# Editing a nanobody against an archaeal chemotaxis methylesterase

The surface covered by this nanobody was a helix displaying phenylalanine, leucine, glutamine and arginine, together with neighboring loops. It belongs to the target, an archaeal chemotaxis response regulator protein-glutamate methylesterase, of which the sequence may represent one domain.

Target sequence: MALNILIAEDNAFTSLQYNRILEKEGHKVVITKDGEECLQKYKDEKKKNMKKSQAEDPFDVVVLDQSMPKKTGKQVANEILKSTPNQRIIFASAYALGSDNSLTENFKDKVEFLQKPFSLKKLVRQIGN

Starting nanobody: QVKLQESGGGLVQPGGSLRLSCASSVPISSLNYMGWYRQAPGKQRELVAGINNEGLPLYADSVKGRFTISRDDAKNTVFLQMNSLTTEDTAVYYCNANRYSGGAQQQYWGQGTQVTVSS

Predicted starting complex, target first:
Amino acid sequence: MALNILIAEDNAFTSLQYNRILEKEGHKVVITKDGEECLQKYKDEKKKNMKKSQAEDPFDVVVLDQSMPKKTGKQVANEILKSTPNQRIIFASAYALGSDNSLTENFKDKVEFLQKPFSLKKLVRQIGN
Amino acid sequence: QVKLQESGGGLVQPGGSLRLSCASSVPISSLNYMGWYRQAPGKQRELVAGINNEGLPLYADSVKGRFTISRDDAKNTVFLQMNSLTTEDTAVYYCNANRYSGGAQQQYWGQGTQVTVSS
């Protein structure tokens, strides 16, 4: 099933890799390079959807790198979930689940996690859940 | 630390070919990816090509079909075969690698090798 995917990833090779594999699977992908760009793109698309009387979720899934310039993945997720509580979010993080309890525990039941490094095959599988 | 050593740059006429090499001081199987960036005078450094630890290549649109990236794990070396070169390909080419270690992402850069395409 084709999904609309927003990705926040500041590494050029990694983001292009994600874009190419997910587009090959038939998805529509929007890449952003930092947390501010990601949040702005999310807000802009939500505003467009409201003008068209569409669902309030402008993307089927948002993939967030935790460590990004300007705004962290946590800050972006907090902003998104405040306005869109049911938005599907996947954190891509180098932290092991349960090792940094403050970040992962705040979102444990609300978001999904992919621990870096992960294969492109695992990314495709995770998104298709 | 990971040390990267480029070689193979030089002067070539339009339509010519060059092969760049990047040798790694560590097994390239331990790196998440290796690849090439380039920077022309007055421009920002841009991704050219990369290859991940699963052997999957990736190319910028401007070089797709003309450049081929490959890896040789036994030699700890990544190669960039550059064919059908144009003056637009003139730049310093930098080898780049990424490794996750201790929960942190680490980037490594070579010193760069000059590629000049001139008639």
């Amino acid at each position: 099933m084709a999904l609309n995917i927003l990705i926040a990833e500041d590494n050029a090779f990694t983001s292009l890799q994600y874009n190419r594999i997910l587009e090959k699977e038939g998805h529509k992908v929007v890449i952003t390079k930092d947390g501010e760009e990601c949040l702005q793109k999310y807000k802009d698309e939500k505003k467009k959807n409201m003008k068209k009387s569409q669902a309030e979720d402008p993307f089927d899934v948002v993939v967030l790198d935790q460590s990004m310039p300007k705004k962290t993945g946590k800050q972006v997720a907090n902003e998104i979930l405040k306005s869109t509580p049911n938005q599907r979010i996947i954190f891509a993080s180098a932290y092991a689940l349960g090792s940094d309890n403050s970040l992962t525990e705040n979102f444990k039941d609300k978001v999904e996690f992919l621990q870096k490094p992960f294969s492109l095959k695992k990314l495709v599988r995770q998104i298709g859940n | 630390q990971v040390k990267l050593q480029e070689s193979g740059g030089g002067l070539v006429q339009p339509g010519g070919s060059l092969r760049l090499s990047c040798a790694s001081s560590v097994p390239i199987s331990s790196l998440n990816y290796m690849g090439w960036y380039r920077q022309a005078p007055g421009k920002q450094r841009e991704l050219v090509a990369g290859i991940n630890n699963e052997g999957l290549p990736l190319y910028a649109d401007s070089v797709k079909g003309r450049f081929t990236i490959s890896r040789d794990d036994a030699k700890n070396t990544v190669f960039l075969q550059m064919n059908s070169l144009t003056t637009e390909d003139t730049a310093v080419y930098y080898c780049n690698a990424n490794r996750y270690s201790g929960g942190a992402q680490q980037q490594y850069w070579g010193q760069g090798t000059q590629v000049t395409v001139s008639s």

Residues are numbered sequentially along each chain, not by an antibody scheme. All structures and binding effects here were computed, and only experiments could confirm them.

In the starting model, binder Tyr33, Leu47, Asn52 and Leu58 gathered around target Phe13, and binder Asp61 formed a salt bridge with target Arg20. Each mutant was made from the best design so far and compared with it.

## Target Ser119 and Phe13

The first mutant combined E54R and L56I in CDR2. Binder Glu54 had rested against target Ser119, while binder Leu56 grazed target Leu120. The mutant's predicted grip on the target was far looser than before. No reliable pose emerged. Reversing a charge near target Lys121 may have been unfavorable, but the edits were not tested separately.

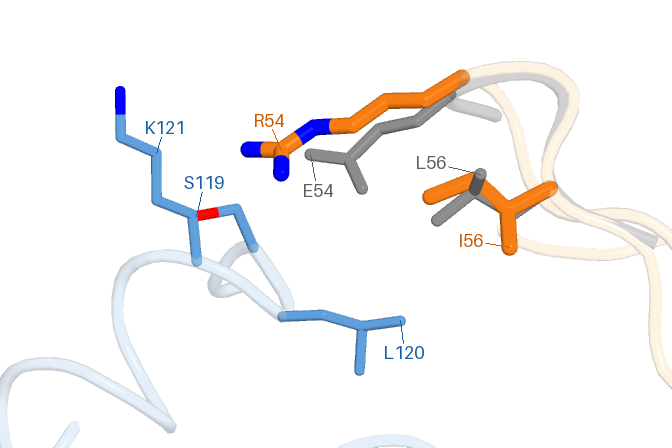
E54R and L56I laid onto the earlier design's pose near target Ser119, Leu120 and Lys121, with old side chains gray, new ones orange and target residues blue. These views use one predicted model apiece and draw its polar contacts as dashes; only those that persist from model to model count as bonds in the text.

Y33H changed a CDR1 tyrosine that hydrogen-bonded to target Asn11 and packed against target Phe13. Under this edit, the computed affinity moved upward, and the mutant became the best design so far. His33 kept the Phe13 contact, while binder Asn98 took over bonding to Asn11 and binder Leu47 reached target Ala12. Binder Tyr100 lost its hydrogen bond to target Lys116. The smaller ring may have let the surfaces settle closer.

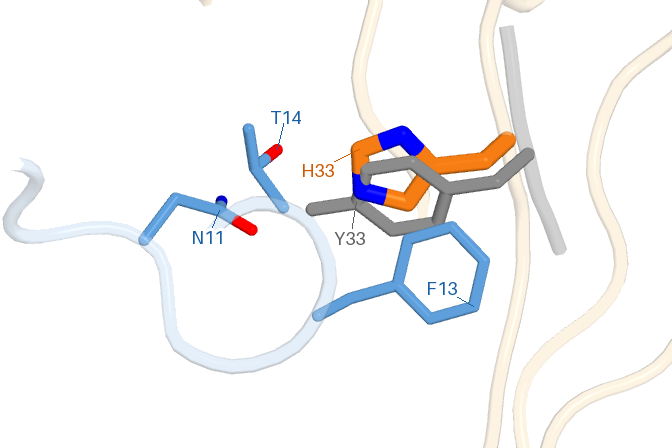
Y33H beside target Asn11, Phe13 and Thr14.

## CDR3 beside target Lys116

Y100I replaced the binder ring lying against target Lys116 and Pro117. Our model suggested that it made little difference to recognition of the target, so Tyr100 stayed. Isoleucine covered the same residues, implying that nonpolar packing mattered more than aromaticity. Binder Gln105 gained a hydrogen bond to Lys116 as binder Asn98 lost its bond to target Asn11.

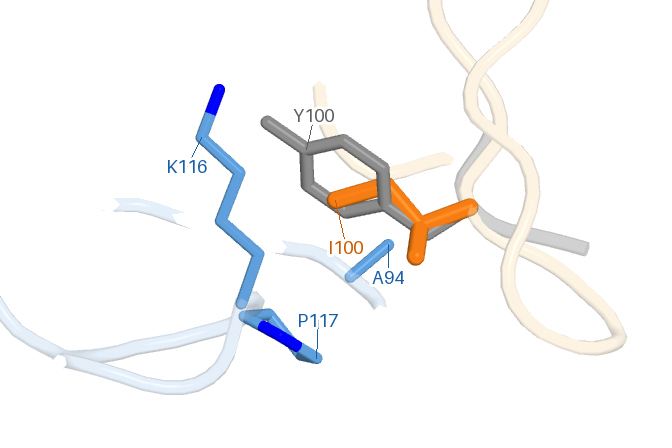
Y100I beside target Ala94, Lys116 and Pro117.

Q105E put a negative charge on a binder side chain that only brushed target Asn11 and Lys116. Predicted binding improved, and the edit was carried forward. Glu105 replaced binder Asn98 as the hydrogen-bond partner of Asn11. A carboxylate is a strong acceptor, which perhaps outweighed its closeness to the like charges of target Glu9 and Asp65.

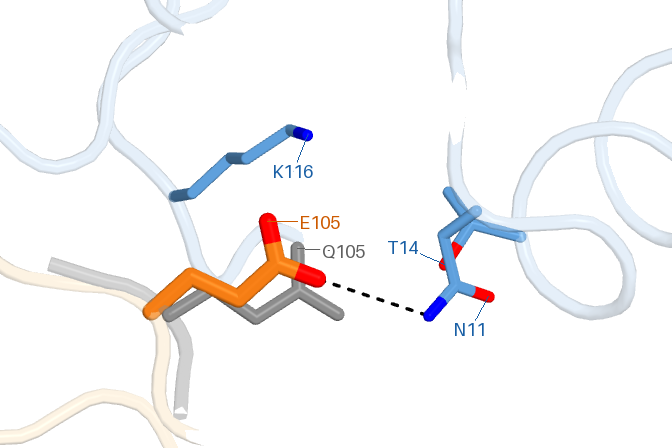
Q105E beside target Asn11, Thr14 and Lys116.

## Around target Phe13 and Pro117

H33Q and N52I came together. Both original binder residues lay against target Phe13, and Asn52 also hydrogen-bonded to target Gln17. For modelled binding, the pair was very harmful. Gln33 kept touching Phe13 and bonded to target Asn11 and Thr14, while Ile52 contacted Phe13 and Gln17 but could not make a side-chain hydrogen bond. Losing either the ring or the Gln17 bond may have cost more than the new bonds returned.

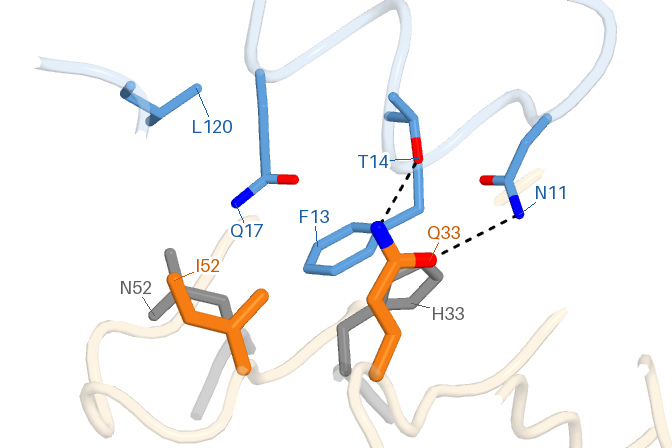
H33Q and N52I among target Asn11, Phe13, Thr14, Gln17 and Leu120.

I51A shortened a CDR2 residue with only glancing contact to target Phe13. This mutant's grip was predicted to be looser than before. Ala51 remained just as peripheral, but binder Asn52 lost its contacts with Phe13 and target Gln17, and binder Tyr100 left target Ala94. Ile51 probably supported the loop that positioned its neighbor.

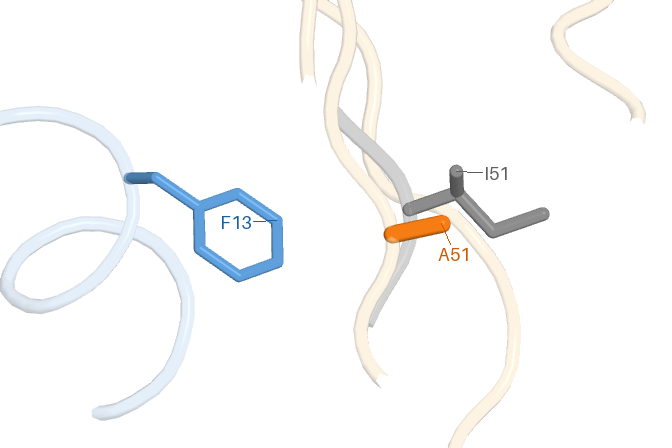
I51A near target Phe13.

Y100W enlarged the binder ring, which by now covered target Ala94 as well as Lys116 and Pro117. The computed affinity moved downward. Tryptophan touched the same residues, and binder Glu105 even moved clear of the target's acids, so the contacts did not explain the loss.

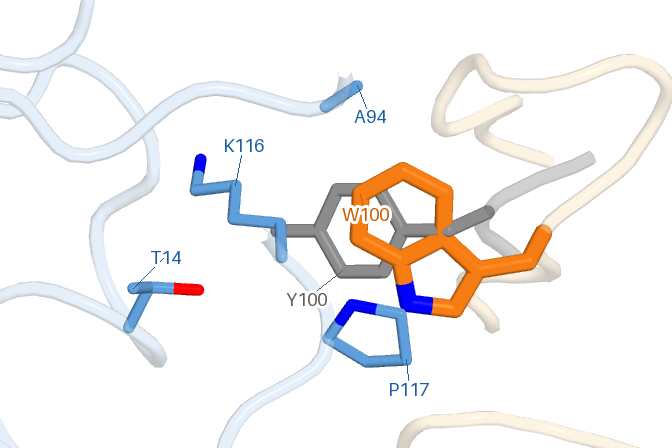
Y100W beside target Thr14, Ala94, Lys116 and Pro117.

H33G removed the binder side chain that leaned on target Phe13. Our model suggested that this severely hindered recognition, and the mutant found no dependable pose. Glycine presumably left a gap where the histidine ring had been.

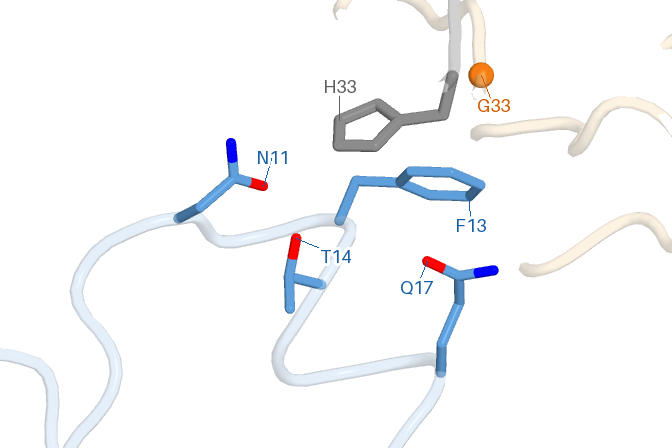
H33G near target Asn11, Phe13, Thr14 and Gln17.

## The Tyr95 loop of the target and the interface margins

Y100E and G103D added acids to CDR3, where Tyr100 had covered target Ala94, Lys116 and Pro117, and Gly103 had skimmed target Ala94 and Tyr95. Predicted binding deteriorated. Asp103 packed against target Gln66, Ser93 and Tyr95, hydrogen-bonding to Ser93 and the Ala94 backbone. Glu100, however, hardly reached Lys116, and binder Asn52 lost its bond to target Gln17. Lost packing at position 100 was a plausible cause, though neither edit was isolated.

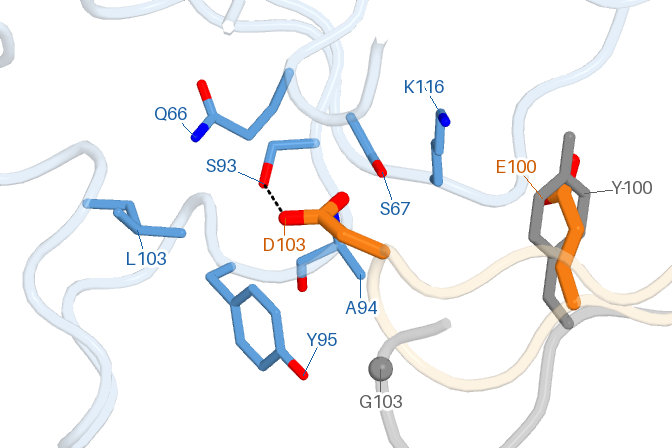
Y100E and G103D, with the old binder laid onto the new pose, near target Gln66, Ser93, Ala94, Tyr95 and Lys116.

I28V trimmed a CDR1 residue that had no lasting contact with the target. For computed binding it was inconsequential, and it was not kept. Valine also stayed clear of the target, so the missing methyl group probably had little to influence.

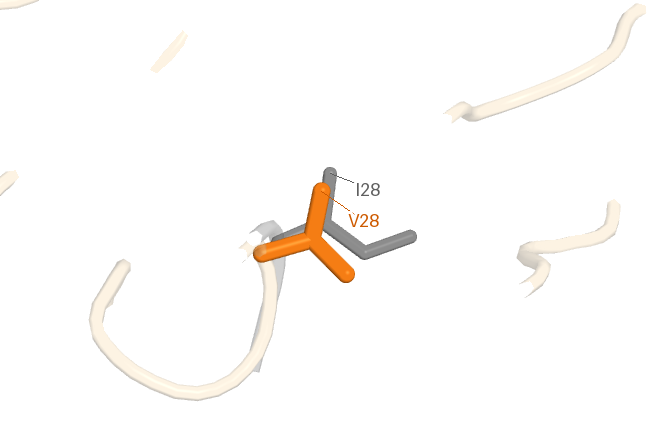
I28V, with no target residue close enough to draw.

Y59F removed the hydroxyl from a binder residue at the fringe of target Leu16 and Arg20. The predicted grip was about as tight as before, and Tyr59 stayed. Phe59 hydrogen-bonded to Arg20 through its backbone, as tyrosine had in the starting design, so that bond apparently did not depend on the hydroxyl.

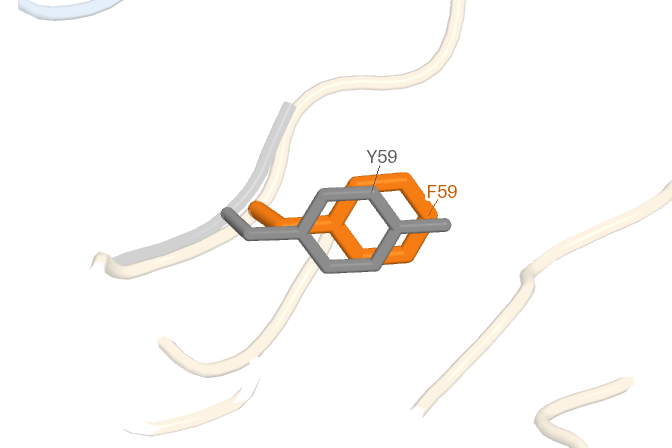
Y59F, with no target residue near enough to show.

G103N and Q107N were paired in CDR3. Gly103 had skimmed target Ala94 and Tyr95, and Gln107 had grazed target Asn11. The modelled affinity moved upward, making this mutant the best design so far. Asn103 packed against Tyr95, while Asn107 remained marginal. Binder Glu105 no longer sat near target Glu9 and Asp65, although binder Asn52 lost touch with target Phe13. New packing and reduced repulsion could both have helped, and neither edit could be credited alone.

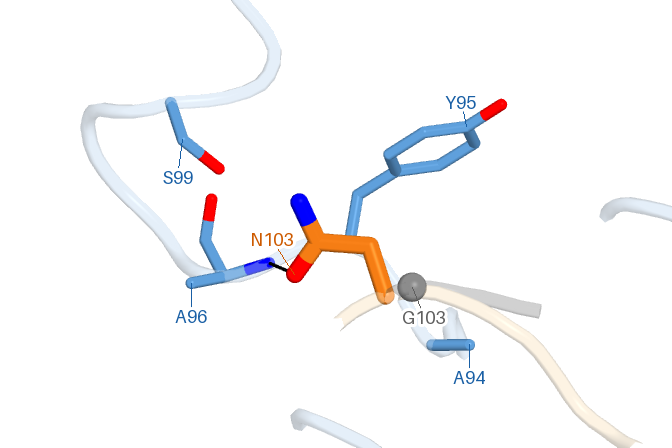
G103N beside target Ala94, Tyr95, Ala96 and Ser99.

## CDR2 and CDR3 facing target Phe13 and Ala94

N53F placed a large nonpolar ring at a CDR2 position without steady target contact. Our model suggested that it hindered recognition. Phe53 found no partner either, while binder Asn52 regained target Phe13 and the binder Tyr59 backbone bonded to target Arg20. These contacts left the decline unexplained.

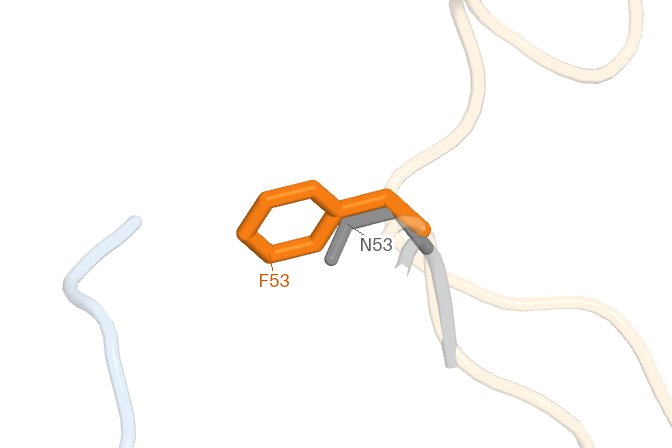
N53F, with no target residue within drawing range.

I51L shifted the branch point of the binder side chain that grazed target Phe13. Computed binding deteriorated. Leu51 still made little contact, and the same Asn52 and Tyr59 contacts returned as with N53F. Since alanine had also fared worse, the loop may have needed isoleucine's particular shape as well as its bulk.

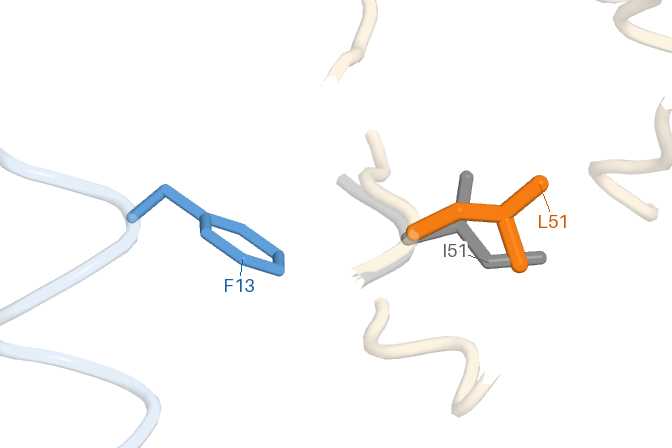
I51L near target Phe13.

Y100D put a short acid in place of the binder ring covering target Ala94, Lys116 and Pro117. For predicted binding, it was very harmful. Asp100 held only Lys116, and binder Glu105 again approached target Glu9 and Asp65, though binder Asn52 regained target Phe13. Offering the lysine an opposite charge apparently could not replace nonpolar packing.

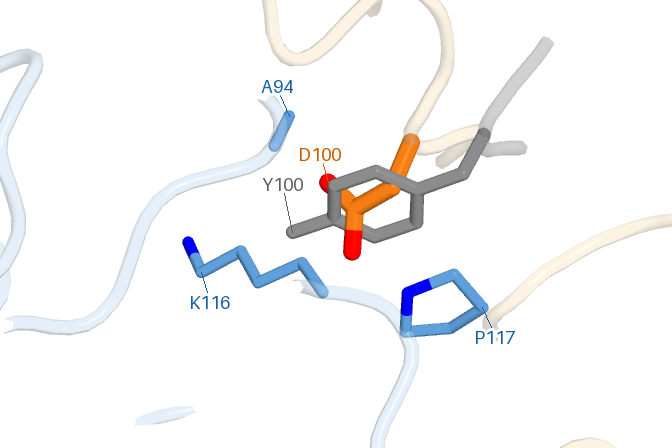
Y100D beside target Ala94, Lys116 and Pro117.

I51N was combined with Y59F. Binder Ile51 had lightly touched target Phe13, and binder Tyr59 had bordered target Leu16 and Arg20. The modelled grip was much looser than before. Phe59 made its backbone bond to Arg20, and Asn51 stayed peripheral, but binder Asn52 lost its bond to target Gln17 and binder Glu105 neared target Asp65. Because Y59F alone had been neutral in an earlier design, the polar residue at position 51 was the likelier cause.

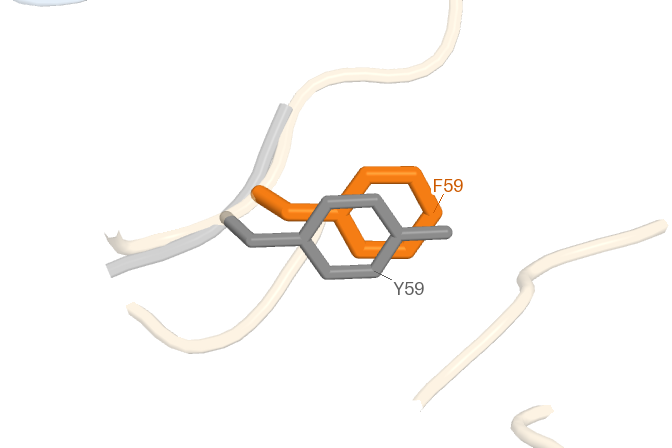
The Y59F edit of this mutant, with no target residue close enough to draw.

A104L enlarged a CDR3 residue that just reached target Ala94. The computed affinity hardly moved, and the edit was not retained. Leucine made no fuller contact, suggesting that its bulk pointed away from the target, while binder Glu105 drifted toward target Asp65.

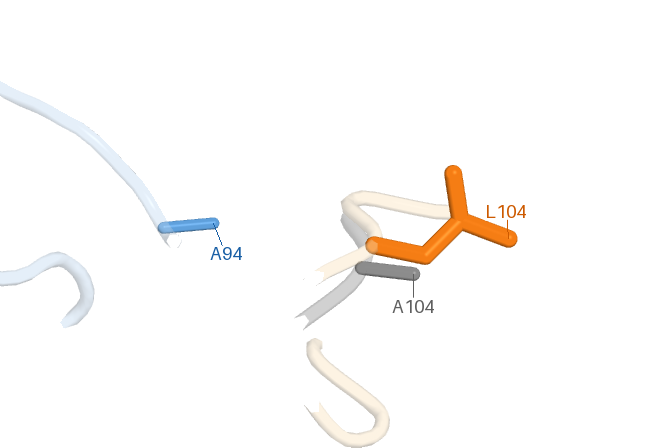
A104L near target Ala94.

G50E and I51L changed adjacent binder residues, both at the edge of target Phe13. Our model suggested that they greatly hindered recognition, and no trustworthy pose was found. I51L had already been unfavorable alone, and a charged side chain in glycine's place may additionally have crowded Phe13.

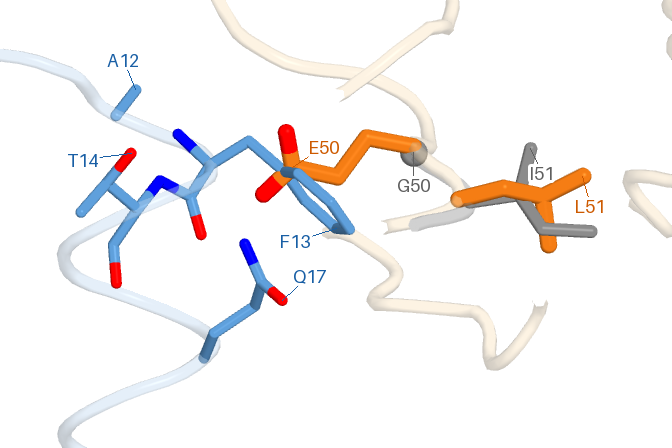
G50E and I51L laid onto the earlier design's pose near target Ala12, Phe13, Thr14 and Gln17.

## The whole interface

The best design overall carried Y33H, G103N, Q105E and Q107N. It had a confidently modelled interface and was predicted to bind far better than the starting nanobody.

Final nanobody: QVKLQESGGGLVQPGGSLRLSCASSVPISSLNHMGWYRQAPGKQRELVAGINNEGLPLYADSVKGRFTISRDDAKNTVFLQMNSLTTEDTAVYYCNANRYSGNAEQNYWGQGTQVTVSS

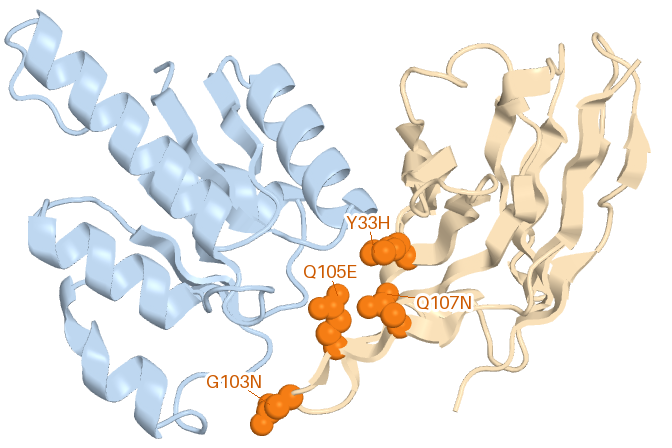
The final complex, with the target pale blue, the binder pale orange and side chains that differ from the start as orange spheres.

On the target helix, the predictions favored a close fit around Phe13, with a compact histidine ring at binder position 33. Binder Leu47 and Leu58 supplied nonpolar cover for Phe13 and Leu16, and binder Tyr37 met target Ala12. Binder Asn52 hydrogen-bonded to target Gln17, and binder Asp61 paired with target Arg20 despite the like charge of binder Lys64 nearby. Of these supporting residues, only Asn52 was edited, and never alone.

On the target loops, the predictions favored tyrosine or isoleucine at binder position 100, against Lys116 and Pro117. They also favored glutamate at 105, although its bond to target Asn11 was not prominent in the final model, and the pairing of Asn107 with Asn103, which lay against target Tyr95.

The models argued against emptying binder position 33, placing acids or tryptophan at 100, putting phenylalanine at 53, or introducing the charge-changing CDR2 pairs tried here. They also favored keeping Ile51, which scarcely touched the target yet tolerated none of the replacements tested.